Interviewer: The target is a hemerythrin domain-containing protein from a Deltaproteobacteria bacterium: MLDLIDTLHAQHDEIAQIVDRVNDATTRGDVESVAKELDALATAVLAHLEVEDSRLYPALTRAAERTQLEVPAKIARTYEHNMQTISIALKAFLEKYSHSFVLDDFKRDWPLVCQLLTDRIASEEQTLYPLYTSWVGGET

The starting nanobody is: QVQLVETGGGLVQPGGSLRLSCTASGFTFNYAIMTWYRQAPGKQRELVAVIIELLDSTNYTDSVRGRFTISRDNTKNMVYLQMNSLKPEDTAVYYCNVALNLSWGQGTQVTVSS

Folding the sequences together gives this model.
Amino acid sequence: MLDLIDTLHAQHDEIAQIVDRVNDATTRGDVESVAKELDALATAVLAHLEVEDSRLYPALTRAAERTQLEVPAKIARTYEHNMQTISIALKAFLEKYSHSFVLDDFKRDWPLVCQLLTDRIASEEQTLYPLYTSWVGGET
Amino acid sequence: QVQLVETGGGLVQPGGSLRLSCTASGFTFNYAIMTWYRQAPGKQRELVAVIIELLDSTNYTDSVRGRFTISRDNTKNMVYLQMNSLKPEDTAVYYCNVALNLSWGQGTQVTVSS
């Protein structure tokens, strides 16, 4: 049984692998494979956000209420707001590319999504998840 | 360092209009995902509007859809929120932000009251 942070790390690894497959299909000019891997990406990202929304943020909120620690609470709420923005951007991107599309248009747009995901994953692993471990996990 | 300065707030009567402005610096503006949030007294900050220029897409929370319009001017590094048909429940401090940025500006107060 994986704990929460182990689950979130595994989801990040899965997302990174899908991004690599999108990059590879894009280099080959394989539009059909790009579309397939984008569907896999959507599924993986939404599942990841659901775990964060249902388990991570509620636990941070409960810990903040018990301890009245203002700074960790503000950090967690700001990450939550950022996640809403990323979800909106990803959904808009997937809607734009959910049907037939021109590969050159995709190549223009895709680096934004890669940068958003990569930067968010790094920030979560470097800041958000250690905050959870220190603040919530110390309860055990 | 990202810097965001919100202006254009004020006191307005119900049914009135305001246009908020956000001056943004410290990041590459042209492809940034820009947002407006608001925080009413005693409430959590909530998303109001998002503009994603690269995808030619905007989105709004349901309570403001059809009344508010987010827009941007890349030559001035400005984001705007045009607020029409204002209601007392729109009273809040309004903040702009850019995706992935964890810091907030001071915001601009909008008060809708007779």

How does it sit?

Designer: Every structure and outcome here is computed, with nothing measured. Numbering runs sequentially along each chain. The nanobody lies against target helices, with CDR2 near I88, A92 and F93, and CDR3 reaching N82 and L116. Framework residues Y37 and W104 hydrogen-bond to the target. This design is our first reference.

Interviewer: What about Y31D/I52V/L102N in the nanobody?

Designer: Y31 grazes target L112, I52 rests on I88 and A89, and L102 on T78 and Y79. The variant is expected to hurt. It has no reliable pose, though lost hydrophobic surface is a plausible cause.

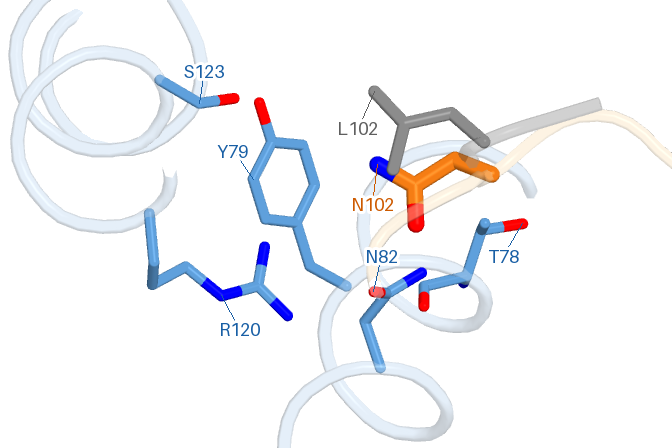
L102N overlaid on the reference pose near T78 and Y79, with the old side chain gray, the new one orange and target residues blue. Here and below, any dashes link polar atoms that lie close in one sampled model; only those that persist from model to model count as bonds in the text.

Interviewer: And T35Q/L102T?

Designer: T35 sits against target T85, and L102 against T78 and Y79. Binding is predicted to diminish. The placement is uncertain, and either substitution could be responsible.

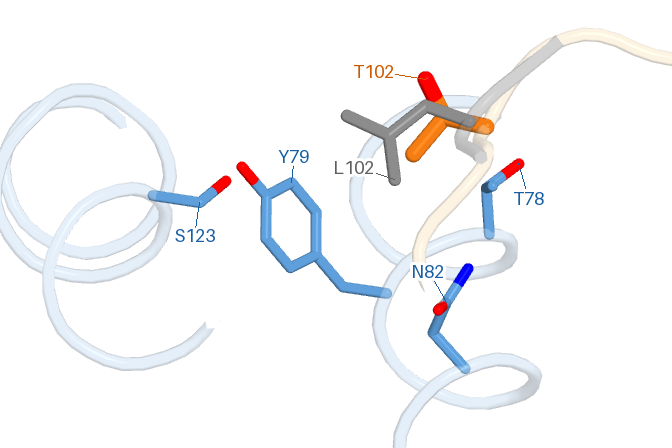
L102T overlaid on the reference pose near target T78 and Y79.

Interviewer: What does L54V/L55W do in CDR2?

Designer: L54 touches target R108, D109 and L112, while L55 touches A92, F93 and D109. Predicted binding stays about level. W55 spreads over A89, F93, D109, L112 and V113, but V54 only skims the target, so a gain and a loss may cancel.

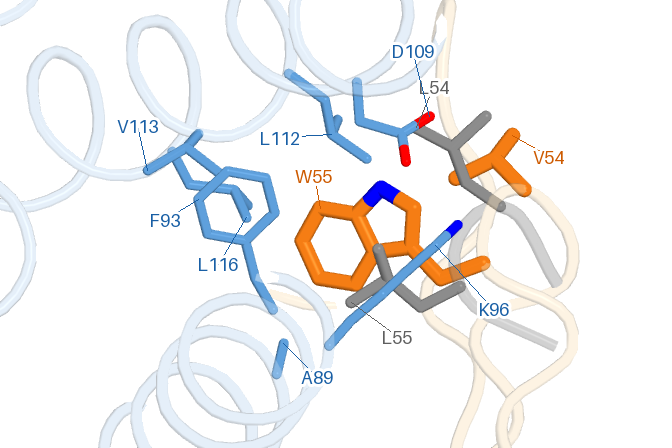
L54V/L55W with target F93, D109 and L112.

Interviewer: How about S57Y/L100R?

Designer: S57 just brushes target A92. L100 lies against L116, D119 and R120, and its backbone hydrogen-bonds to N82. The pair is predicted to destabilize the complex. No dependable pose emerges, but arginine might be repelled by R120 despite the nearby D119.

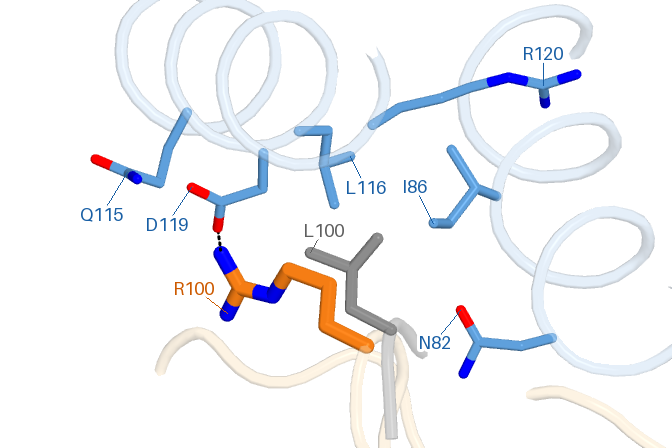
L100R with target L116, D119 and R120.

Interviewer: And Y31W/L100R?

Designer: This replaces the same leucine, plus the tyrosine grazing target L112. It too is expected to hurt, and its pose is unresolved. Suspicion falls on the shared arginine, though it never appears alone.

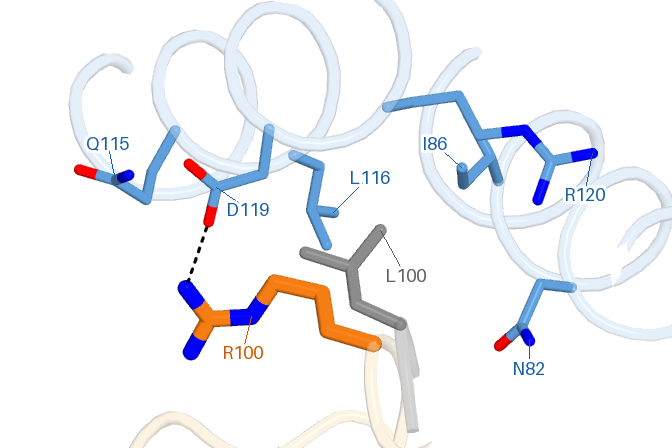
L100R with target N82, L116 and R120.

Interviewer: What happens with L54R/L55W/D56G?

Designer: The leucines cover the target patch around F93, D109 and L112, while D56 has no lasting contact. The prediction is diminished binding, with no trustworthy pose. Since W55 is tolerated alongside V54, a charge near target R108 or a glycine-loosened loop seems the likelier cause.

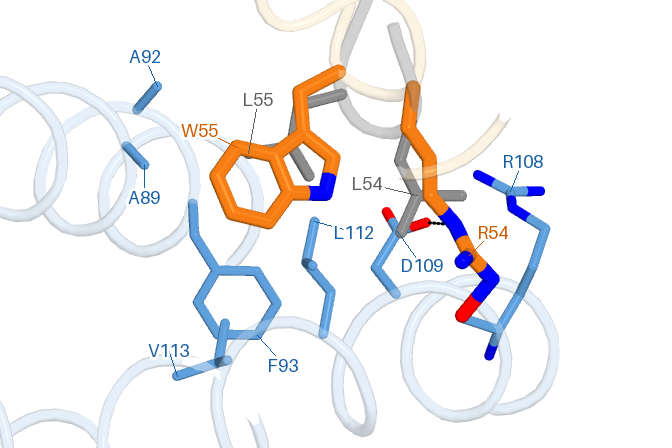
L54R/L55W with target F93, R108 and D109.

Interviewer: Take L100I/L102A in CDR3.

Designer: L100 meets target L116, D119 and R120, and L102 meets T78 and Y79. The complex is predicted to be destabilized, and the nanobody cannot be placed with confidence. Isoleucine branches differently and alanine is short, so either might spoil the fit.

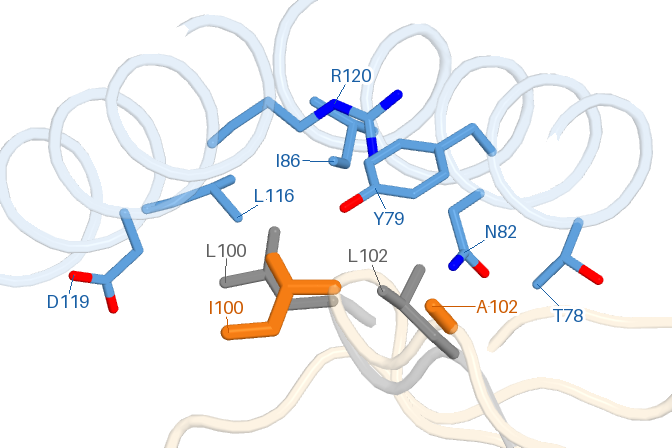
L100I/L102A with target Y79, L116 and R120.

Interviewer: What about L55W/S57Y?

Designer: L55 contacts target A92, F93 and D109, and S57 hardly reaches A92. Together the substitutions are predicted to boost binding greatly, and this becomes the reference. W55 again spans A89 to V113, while Y57 lies on I88 and A92. Nanobody L54 loses R108, and W104 packs on T78 as L102 leaves it. The rings probably bury more hydrophobic surface, though neither is isolated.

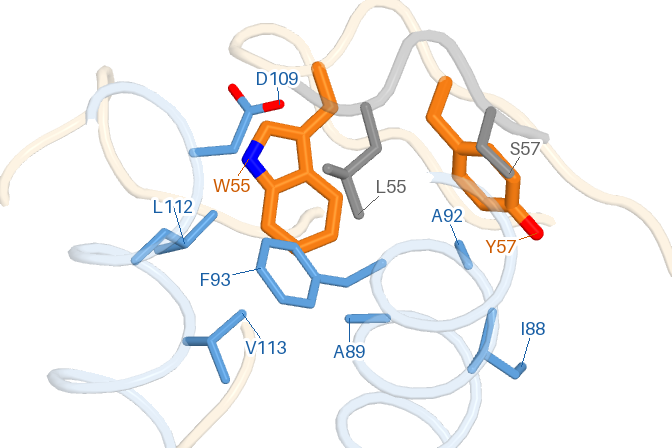
L55W/S57Y with target I88, A92 and F93.

Interviewer: From there, L54F/W55L/A99V?

Designer: L54 now rests on target L112, W55 holds its broad patch, and A99 barely reaches N82 and T85. This is expected to help, and it takes over as the reference. F54 covers D109, L112 and V113, and L55 returns to A92, F93 and D109. V99 fits against T85, I86 and L116, while I33 leaves L116. The unchanged Y31 gains L116 and a hydrogen bond to D119. F54 may take over the tryptophan's role, but the three substitutions share the credit.

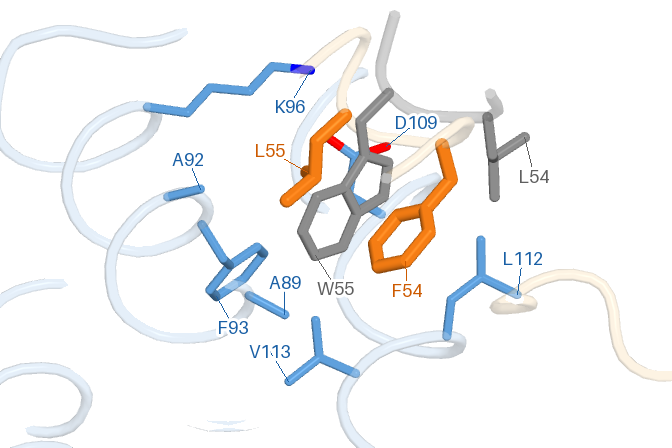
L54F/W55L with target F93, L112 and V113.

Interviewer: How does Y31M/V50L fare?

Designer: Y31 now touches target L112, Q115, L116 and D119, and V50 touches I88. A steep drop in binding is predicted. M31 keeps only L112 and has no hydroxyl to offer D119. L50 still meets I88, but nanobody I52 loses it, and N101 loses a backbone hydrogen bond to N82. The longer leucine may nudge the interface apart.

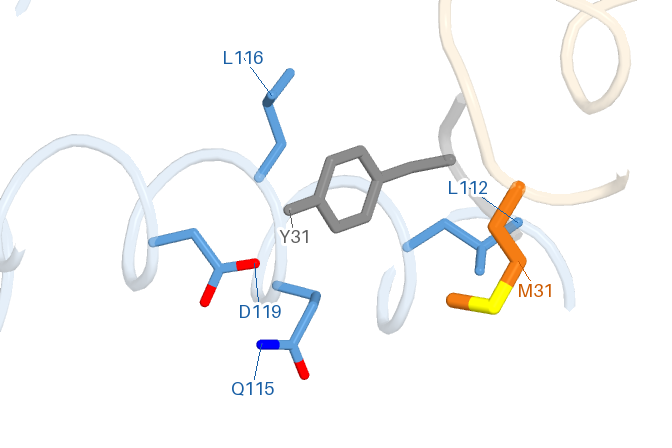
Y31M with target L112, L116 and D119.

Interviewer: And Y31W/L100F?

Designer: Both old residues contact target L116 and D119, with L100 also at N82 and R120. The variant is expected to hurt badly. F100 keeps the leucine's contacts and adds I86, but W31 retains only L112, and nanobody V99 loses L116. A ring alone apparently cannot replace tyrosine's hydrogen bond, though F100 may also crowd its neighbor.

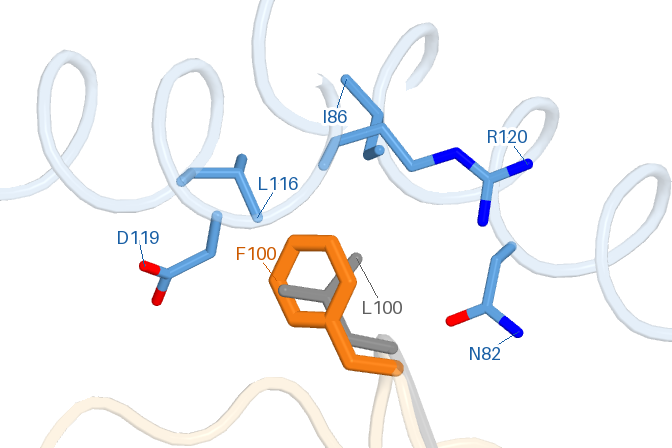
L100F with target I86, L116 and R120.

Interviewer: What of Y31L/I52T/L102H?

Designer: Y31 bonds to target D119, I52 covers I88 and A89, and L102 leans on Y79. These substitutions are predicted to destabilize the complex severely. There is no credible pose, but removing a hydroxyl and making two hydrophobic contacts more polar could all contribute.

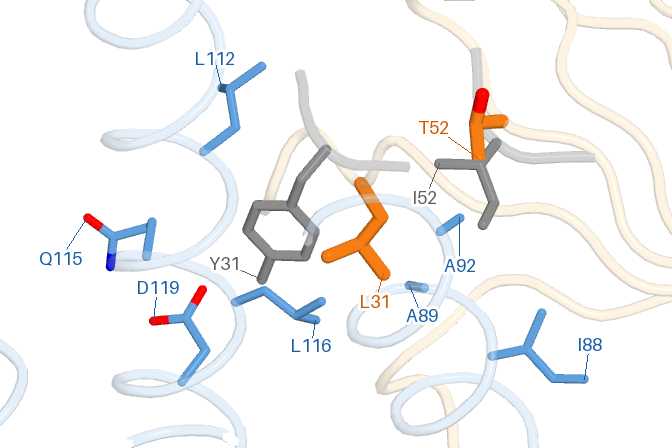
Y31L/I52T overlaid on the reference pose near target I88, L112 and D119.

Interviewer: Consider N30F/I52Y/L55Y.

Designer: N30 skims target L112, I52 sits on I88 and A89, and L55 on A92, F93 and D109. Predicted binding diminishes sharply, with no settled pose. Position 55 can accept a large ring, so crowding at 52 is one guess, but the cause is unclear.

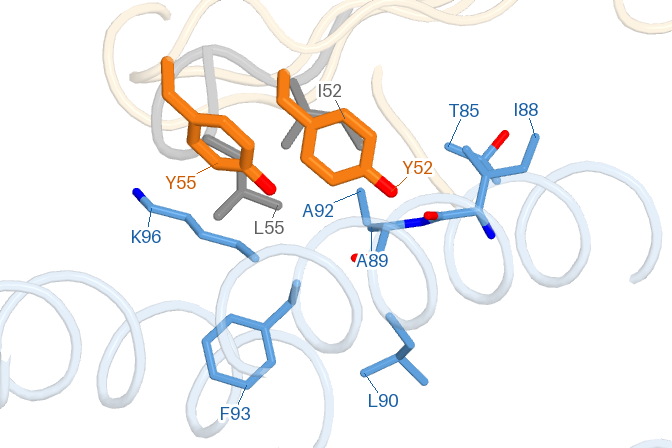
I52Y/L55Y overlaid on the reference pose near target I88, A89 and F93.

Interviewer: What does V50F/L102Q give?

Designer: V50 contacts target I88, and L102 contacts Y79. Expect this to hurt a great deal. F50 adds T85 and Q102 hydrogen-bonds to Y79, yet nanobody Y31 loses Q115, L116 and its bond to D119. The local gains may come at the price of shifting the whole nanobody.

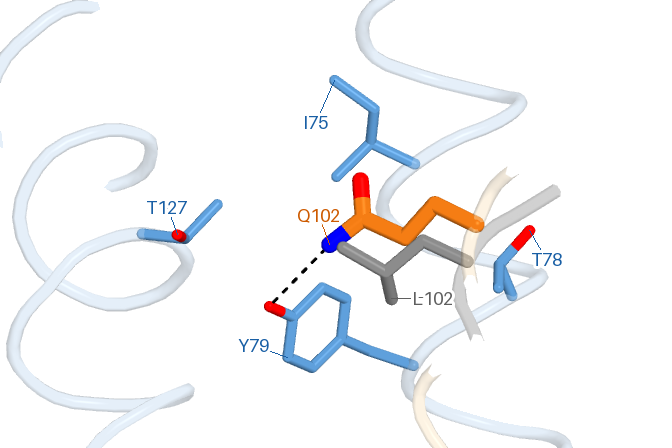
L102Q with target T78 and Y79.

Interviewer: And I33D/L102V?

Designer: I33 lies against target T85, and L102 against Y79. The complex is predicted to be strongly destabilized. No pose is reliable, though burying an aspartate would probably be costly, and valine may fall short of Y79.

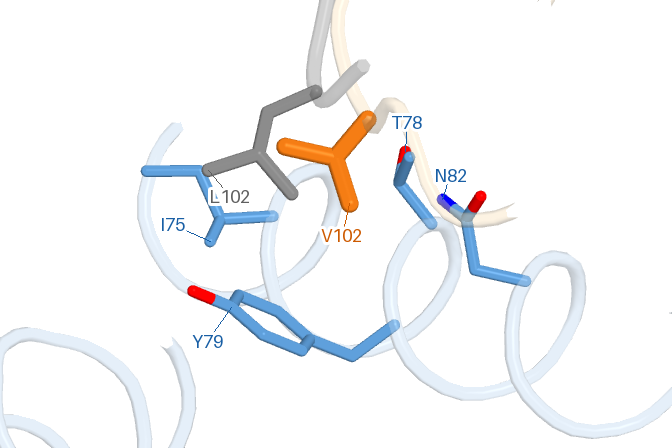
L102V overlaid on the reference pose near target T78 and Y79.

Interviewer: Which design comes out best?

Designer: The one carrying L54F/S57Y/A99V, with leucine restored at 55. It has a confident modelled interface and is predicted to bind far better than the start: QVQLVETGGGLVQPGGSLRLSCTASGFTFNYAIMTWYRQAPGKQRELVAVIIEFLDYTNYTDSVRGRFTISRDNTKNMVYLQMNSLKPEDTAVYYCNVVLNLSWGQGTQVTVSS

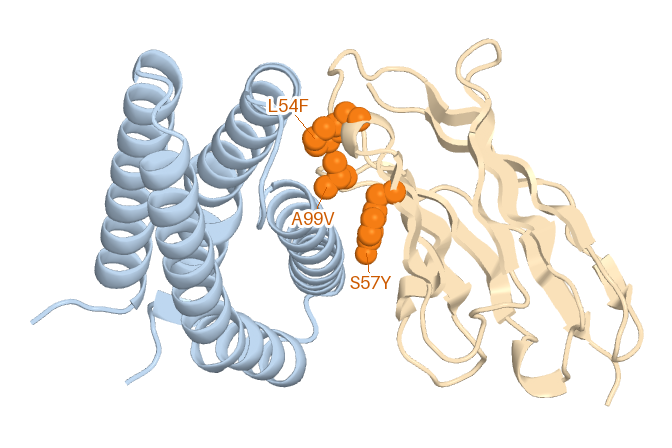
The final complex, with the target pale blue, the nanobody pale orange and side chains that differ from the start as orange spheres.

Interviewer: So what does this target want from a binder?

Designer: The predictions favor hydrophobic cover for its helices, held by a few hydrogen bonds. In the nanobody, that means F54, L55 and Y57 over target A92, F93, L112 and V113, and compact V50 and I52 on I88. I33, T35 and V99 surround target T85, L100 meets L116, and L102 meets Y79. The hydrogen bonds run from Y31 to target D119, Y37 to H81 and T85, W104 to T78, and the backbone at 100 and 101 to N82.

They disfavor replacing Y31 or L102, enlarging 50 or 52, and putting charges at 33, 54 or 100. Each warning comes from combined substitutions, so no single one is proven harmful.